Nanobody design against a Bdellovibrio DUF1871 domain-containing protein

The target is a DUF1871 domain-containing protein from Bdellovibrio.

Target sequence: MSDQTGYKEVLENLRRYLQHWDPVGVIPNLIKDGHAPSEYDSYAGPLYTLLASGASEEKVEEHLKQCLKYMGLHYVEKRDRAMAKSLHTYFKNSGF

Starting nanobody, numbered sequentially along the chain: EVQLVESGGGLVQAGGSLRLSCVASGITIEDNILAWYRQPPGNERDWVATIMDDYTRYADSVKGRFTVSRDNAKNTLYLQMNSLEPEDTATYYCWDLVNNIWGQGTLVTVSS

A model of the two together, with the target as the first chain:
């Protein structure tokens, strides 16, 4: 299987993580079969790039804080620390 | 191999309660993102609730009535469903976001 196919699957998974994170609160009733609207799609690429660089869990958390600042939102410790941990664990186990 | 097995569904009268269980094997559910979905007869699966570490989130239709939780020692995800309504009738699935794995589902029927 080509790296392009594996990349697309990881990117799709990152989109699912972001959609279930949903800090704006716009998607909860739109998620179907683990799929959601494209509200956070623009965040997936930068997140992939960060994770692929070998970023630590702490760096992932800092990145989420920057995303939240861009969205005009505040850091929420339980939500955002949990998300950073989950993303880091996922990517580490994905083999990339 | 990763498996998710739901149980606890059944027939219940409106206003009643049920607790669903989802037992995971092949993974450790701690620090994972897990969710409950439901599929009403003849419809697509709809999101119900997500648990991410200690953070929980619910669909508007179930807020205040349903509670998601987990027991890490038993590697089990729970959905406590209170004040059940006929519209809650569905097959309920647990879902593991990390592995993109679904359970087989457990049927909940709420009679009026």
């Amino acid at each position: 299987m080509s790296d392009q196919t594996g990349y697309k699957e990881v990117l799709e998974n990152l989109r699912r993580y972001l959609q279930h994170w949903d800090p704006v609160g716009v998607i909860p009733n739109l998620i179907k079969d683990g799929h959601a609207p494209s509200e956070y799609d623009s965040y997936a690429g930068p997140l992939y790039t960060l994770l692929a660089s070998g970023a630590s869990e702490e760096k992932v958390e800092e990145h989420l804080k920057q995303c939240l600042k861009y969205m005009g939102l505040h850091y929420v410790e339980k939500r955002d620390r949990a998300m950073a941990k989950s993303l880091h664990t996922y990517f580490k186990n994905s083999g990339f | 191999e990763v498996q998710l097995v739901e149980s606890g569904g059944g027939l219940v009268q409106a206003g009643g309660s049920l607790r669903l269980s989802c037992v995971a094997s092949g993974i450790t559910i701690e620090d994972n993102i897990l969710a409950w979905y439901r599929q009403p007869p003849g419809n697509e699966r709809d999101w119900v609730a997500t648990i991410m570490d200690d953070y929980t989130r619910y669909a508007d239709s179930v807020k205040g009535r349903f509670t998601v939780s987990r027991d890490n020692a038993k590697n089990t995800l729970y959905l406590q469903m209170n004040s059940l309504e006929p519209e809650d009738t569905a097959t309920y699935y647990c879902w593991d976001l990390v592995n993109n794995i679904w359970g087989q589902g457990t049927l909940v029927t709420v009679s009026s």

All structures here are computed, and every gain, loss or preservation of binding is a prediction rather than a measurement.

1. Changing L to Q at position 97, in CDR3, is predicted to weaken binding. In the starting design, which is the first baseline, the leucine lies against the target's helical residues R16, Y17 and H20. The candidate cannot be placed reliably on the target, but a polar amide is probably a poor substitute for a hydrocarbon side chain beside these rings. The baseline keeps L97.

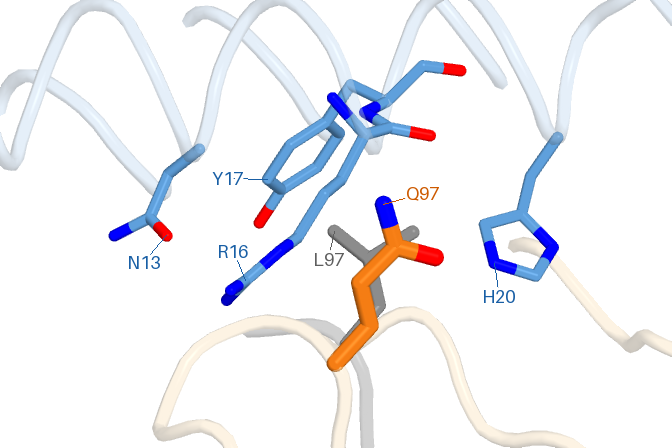
L to Q at binder position 97 beside target N13, R16, Y17 and H20, with the old side chain gray, the new one orange and target residues blue. Each close-up shows one of several predicted models, with close polar atoms joined by dashes; the text follows the consensus of the predictions, so the two can differ.

2. With M to R at position 52 in CDR2 and N to K at position 100 in CDR3, predicted affinity is lower. The baseline's M52 rests on target M83, and its N100 on target R16. No dependable pose emerges for the candidate. Arginine could disturb the nonpolar methionine pairing and lysine could repel R16, but the two effects cannot be separated. Neither change is kept.

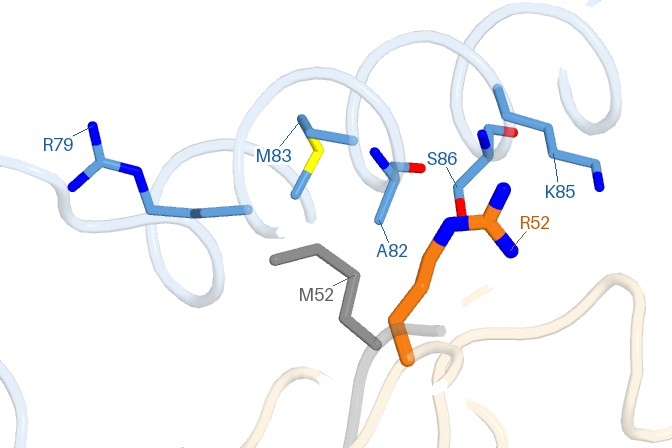
M to R at position 52, overlaid on the earlier pose, with target R79, A82, M83, K85 and S86.

3. R to D at position 57, in CDR2, is predicted to diminish binding. The arginine forms a salt bridge with D22, in a target loop, and hydrogen-bonds to that residue's backbone. The candidate's pose is uncertain, though reversing the charge would be expected to replace this attraction with repulsion between acids. R57 stays.

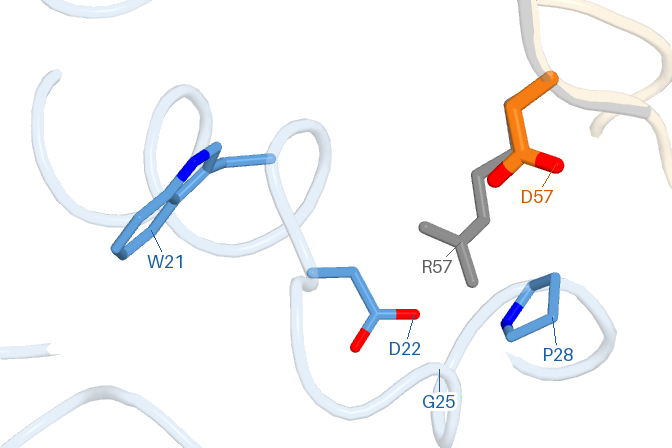
R to D at position 57, overlaid on the earlier pose, with target W21, D22, G25 and P28.

4. I to V at position 33, in CDR1, is predicted to boost binding greatly. Isoleucine touches target Y17 and S86, while the shorter valine touches only Y17. Elsewhere, binder D31 reaches target T89, binder M52 reaches target S86, and binder L97 gains a backbone hydrogen bond to target R16, although framework D46 loses its packing against target K32. Removing one carbon may let the loops settle more comfortably against the helices. This candidate becomes the baseline.

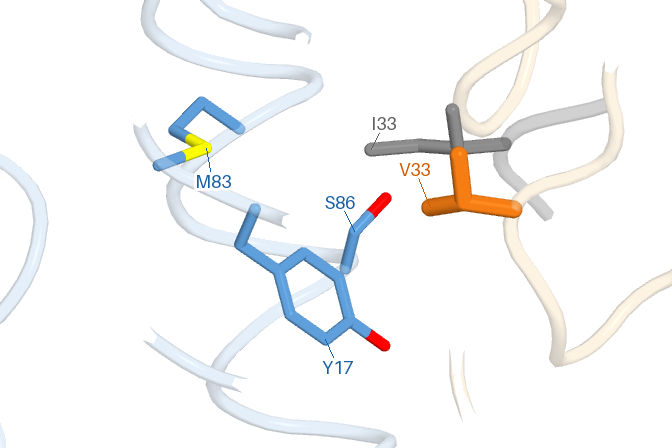
I to V at position 33, with target Y17, M83 and S86.

5. Predicted affinity is essentially unchanged by R to K at position 57. Arginine's salt bridge with target D22 gives way to hydrogen bonds from lysine to the backbone of target H20 and W21, and framework W102 loses contact with target G34. This site seems to offer a long, positive side chain alternative partners of similar value. The baseline retains arginine.

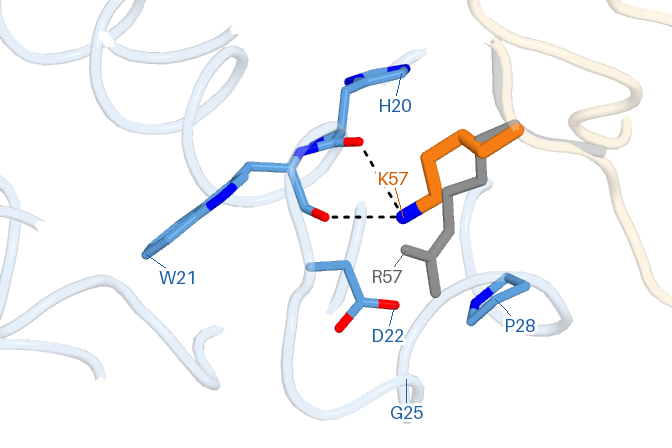
R to K at position 57, with target H20, W21, D22, G25 and P28.

6. Two CDR2 changes, T to I at position 50 and Y to W at position 55, are predicted to weaken binding severely. In the baseline, T50 sits against target H20, and Y55 lies along target K78 and R79. The candidate has no reliable pose. Both replacements add bulk, and isoleucine also removes a hydroxyl next to the histidine, but this pair alone cannot show which matters. Both are dropped.

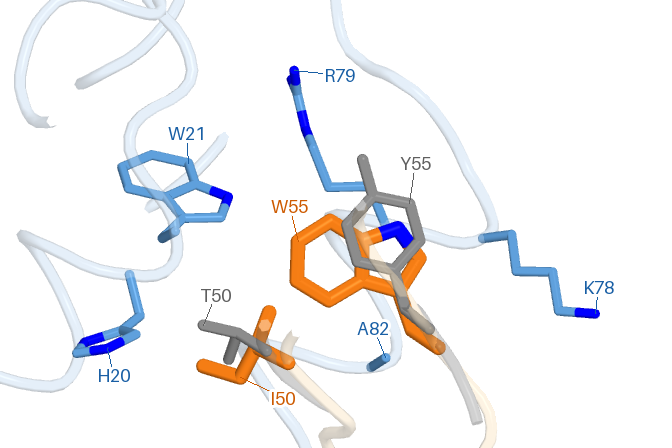
Y to W at position 55 and T to I at position 50, with target H20, W21, K78, R79 and A82.

7. Pairing D to K at position 53, in CDR2, with Y to W at position 55 leaves predicted binding about level. The lysine still touches target A82 and K85 but lacks the aspartate's salt bridge to K85, and tryptophan covers target K78 and R79 as tyrosine does. Framework contacts with target I31, K32 and D33 are lost. The K85 salt bridge appears dispensable, and the tolerance of tryptophan here points to position 50 as the likelier problem in candidate 6. The baseline is unchanged.

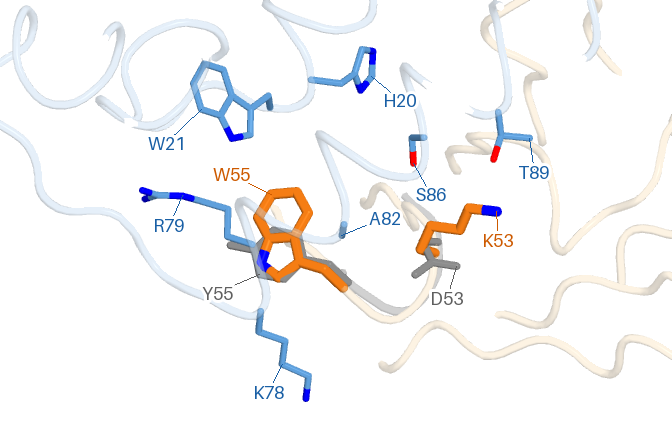
Y to W at position 55 and D to K at position 53, with target residues including K78, R79 and A82.

8. For T to K at position 50, R to V at position 57 and L to Y at position 97, predicted affinity is much lower. The original residues hold target H20, D22 and the R16–Y17 patch, respectively. With no trustworthy pose, the cause is open: valine cannot pair with D22, and the larger lysine and tyrosine could both crowd H20. None of the changes is carried forward.

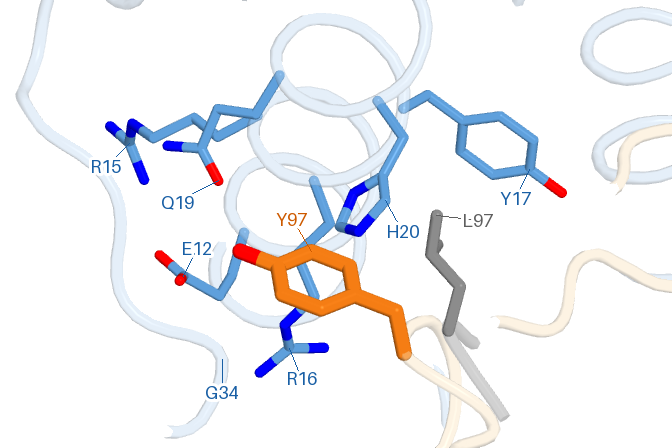
L to Y at position 97, overlaid on the earlier pose, with target residues including R16, Y17 and H20.

9. D to Y at position 31 in CDR1, V to I at position 33 and R to S at position 57 are together predicted to diminish binding sharply. In the baseline these positions meet target T89, Y17 and D22, in that order. The candidate's placement is unresolved. It undoes the favorable change of candidate 4 and removes the positive charge beside D22, either of which could contribute, while the tyrosine's effect is unknown. The baseline stands.

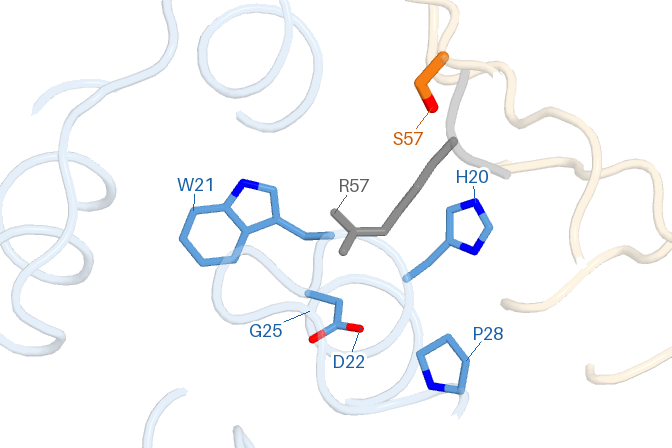
R to S at position 57, with target H20, W21, D22, G25 and P28.

10. T to N at position 28 in CDR1, with V to P at position 98 in CDR3, is predicted to strengthen binding. Neither residue at 28 makes lasting contact with the target. Valine 98 touches target Y17 and Y90, with a backbone hydrogen bond to target N13. In a shifted pose, proline instead meets target S86 and T89, with a backbone hydrogen bond to target N93. Binder V33 moves from target Y17 to M83, binder D31 trades target T89 for a salt bridge with K85, and framework D46 loses its salt bridge to target K32. Proline may stiffen CDR3 usefully, though its effect is not isolated. Both changes enter the baseline.

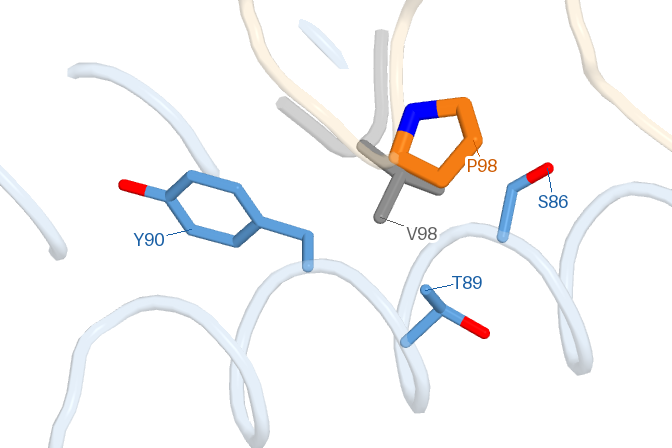
V to P at position 98, with the old binder overlaid on the new pose, beside target S86, T89 and Y90.

11. Predicted affinity is far lower with M to S at position 52, Y to Q at position 55 and L to F at position 97. The baseline's M52 nestles among target H20, W21, R79 and M83, its Y55 lies on target R79, and its L97 touches target Y17, M83 and S86. The candidate yields no convincing pose. Serine and glutamine give up nonpolar surface, and phenylalanine may fit poorly in leucine's space, but no single change can be blamed. All are discarded.

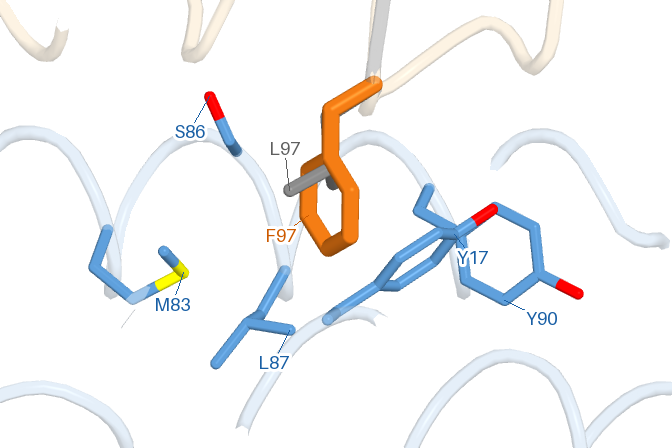
L to F at position 97, overlaid on the earlier pose, with target Y17, M83, S86, L87 and Y90.

12. On its own, T to A at position 50 is predicted to weaken binding greatly. Threonine both hydrogen-bonds to target H20 and presses against it. The candidate's pose is uncertain, but alanine has no hydroxyl and offers less surface. Since the larger isoleucine and lysine also appear in much weaker candidates, the site probably calls for threonine's combination of compact shape and hydrogen bonding. T50 is retained.

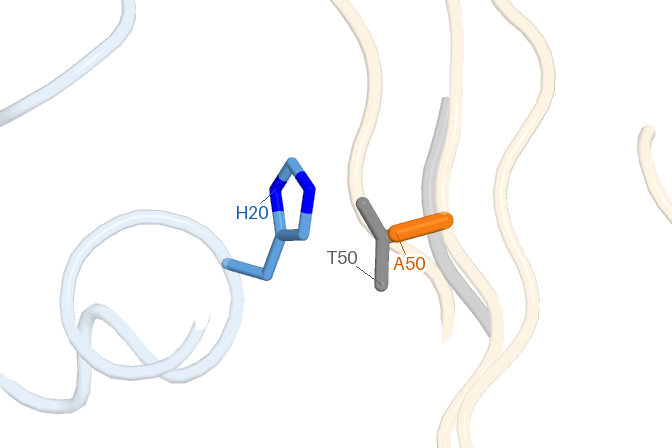
T to A at position 50, with target H20.

13. D to E at position 31, with N to L at position 99 in CDR3, roughly preserves predicted binding. Glutamate touches target T89 in place of aspartate's salt bridge with K85, and leucine loses asparagine's hydrogen bond to target N93. The pose shifts: binder V33 returns from target M83 and S86 to Y17, and the framework gains contacts with target D33 and G34. These gains may offset the lost polar bonds. The baseline stays as it is.

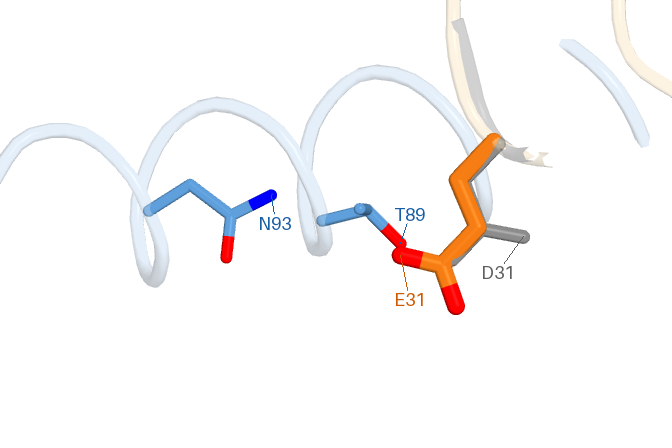
D to E at position 31, with the old binder overlaid on the new pose, beside target T89 and N93.

14. Combining V to T at position 33, Y to G at position 55 and R to G at position 57 is predicted to diminish binding heavily. Threonine only grazes target A82 and S86, whereas valine sits against M83 and S86. The glycines give up the contacts with target R79 and D22. As the pose shifts, framework Y37 leaves target H20 and binder D31 leaves target K85. New CDR2 contacts with target K78 and A82 apparently cannot compensate for so much lost packing. The changes are set aside.

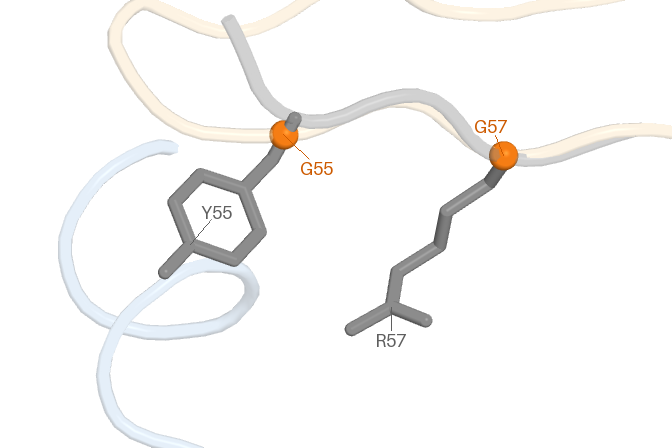
R to G at position 57 and Y to G at position 55, with the old binder overlaid on the new pose and no target residue near enough to draw.

15. Predicted affinity is higher with D to H at position 31 and N to D at position 32, both in CDR1, plus N to T at position 99. Histidine rests on target T89, replacing the salt bridge to K85. Neither D32 nor T99 keeps steady contact, so a light touch on target S86 and the hydrogen bond to target N93 disappear. The pose shifts, with binder V33 moving back to target Y17 and binder D53 meeting target A82 and K85. Candidate 13 shows a similar move at 31 and 33 without a gain, so the contacts do not fully explain this result. All three changes join the baseline.

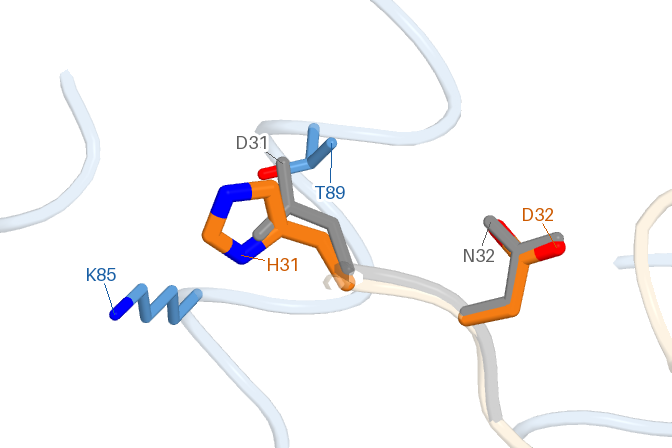
D to H at position 31 and N to D at position 32, with the old binder overlaid on the new pose, beside target K85 and T89.

16. H to N at position 31 makes little difference to predicted affinity. Asparagine touches target T89 just as histidine does, which suggests that this contact has no particular need for a ring. The baseline keeps H31.

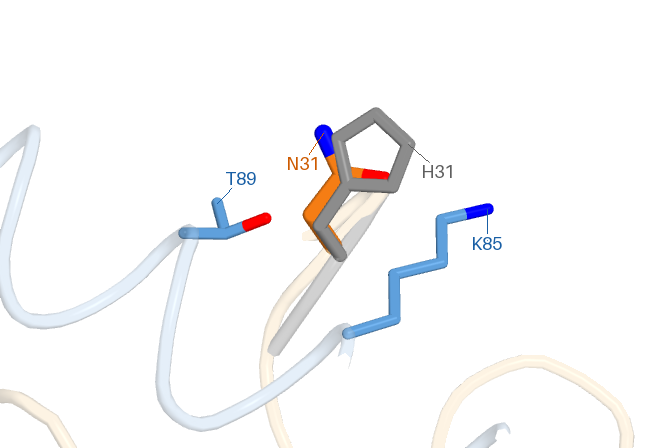
H to N at position 31, with target K85 and T89.

17. R to K at position 57, with P to D at position 98, is predicted to weaken binding. Lysine loses the salt bridge to target D22 but hydrogen-bonds to the backbone of target H20 and W21. In this baseline, proline touches target Y90 and has a backbone hydrogen bond to target N13. Aspartate keeps both and adds a hydrogen bond to target Y17. Because lysine is neutral in candidate 5, suspicion falls on aspartate, which may loosen the loop or place a charge unfavorably between the tyrosines. Neither change is kept.

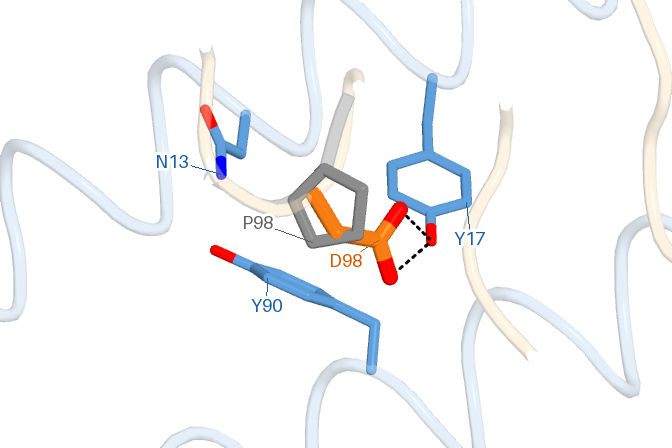
P to D at position 98, with target N13, Y17 and Y90.

The best design overall is candidate 15, whose predicted affinity is far higher than that of the starting nanobody and whose interface is modelled with confidence. It carries N28, H31, D32, V33, P98 and T99.

Final sequence: EVQLVESGGGLVQAGGSLRLSCVASGINIEHDVLAWYRQPPGNERDWVATIMDDYTRYADSVKGRFTVSRDNAKNTLYLQMNSLEPEDTATYYCWDLPTNIWGQGTLVTVSS

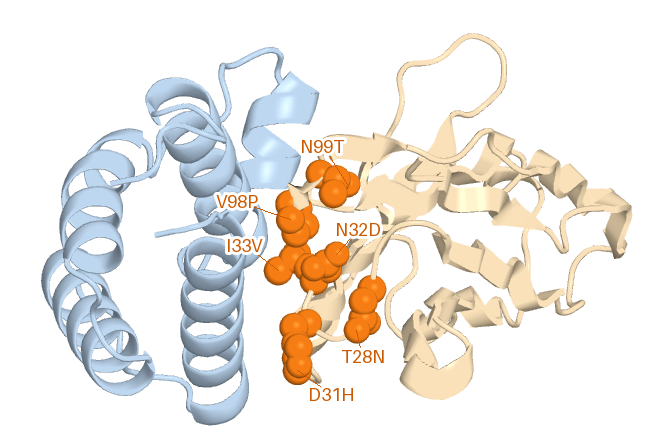
The final complex, with the target pale blue, the binder pale orange and side chains that differ from the start shown as orange spheres.

The predictions favor a binder that surrounds target H20 and covers the neighboring helical surface. Binder T50 and Y37 hydrogen-bond to that histidine, with W95 packed alongside, and threonine is the only residue at 50 found in well-performing candidates. Compact nonpolar side chains suit the area around target Y17: valine rather than isoleucine at 33, leucine at 97, and probably proline at 98, beside target Y90. In CDR2, the favored arrangement has methionine at 52 against target W21 and M83, an aromatic residue at 55 along target K78 and R79, and arginine or lysine at 57 near target D22.

Binder positions 31 and 53 appear more permissive, and a salt bridge to target K85 seems optional. The clearest things to avoid are alanine at 50, an acid at 57 and glutamine at 97. Evidence from combined changes also argues, less firmly, against extra bulk at 50 or 97, aspartate at 98, and stripping down the CDR2 side chains at 52, 55 and 57.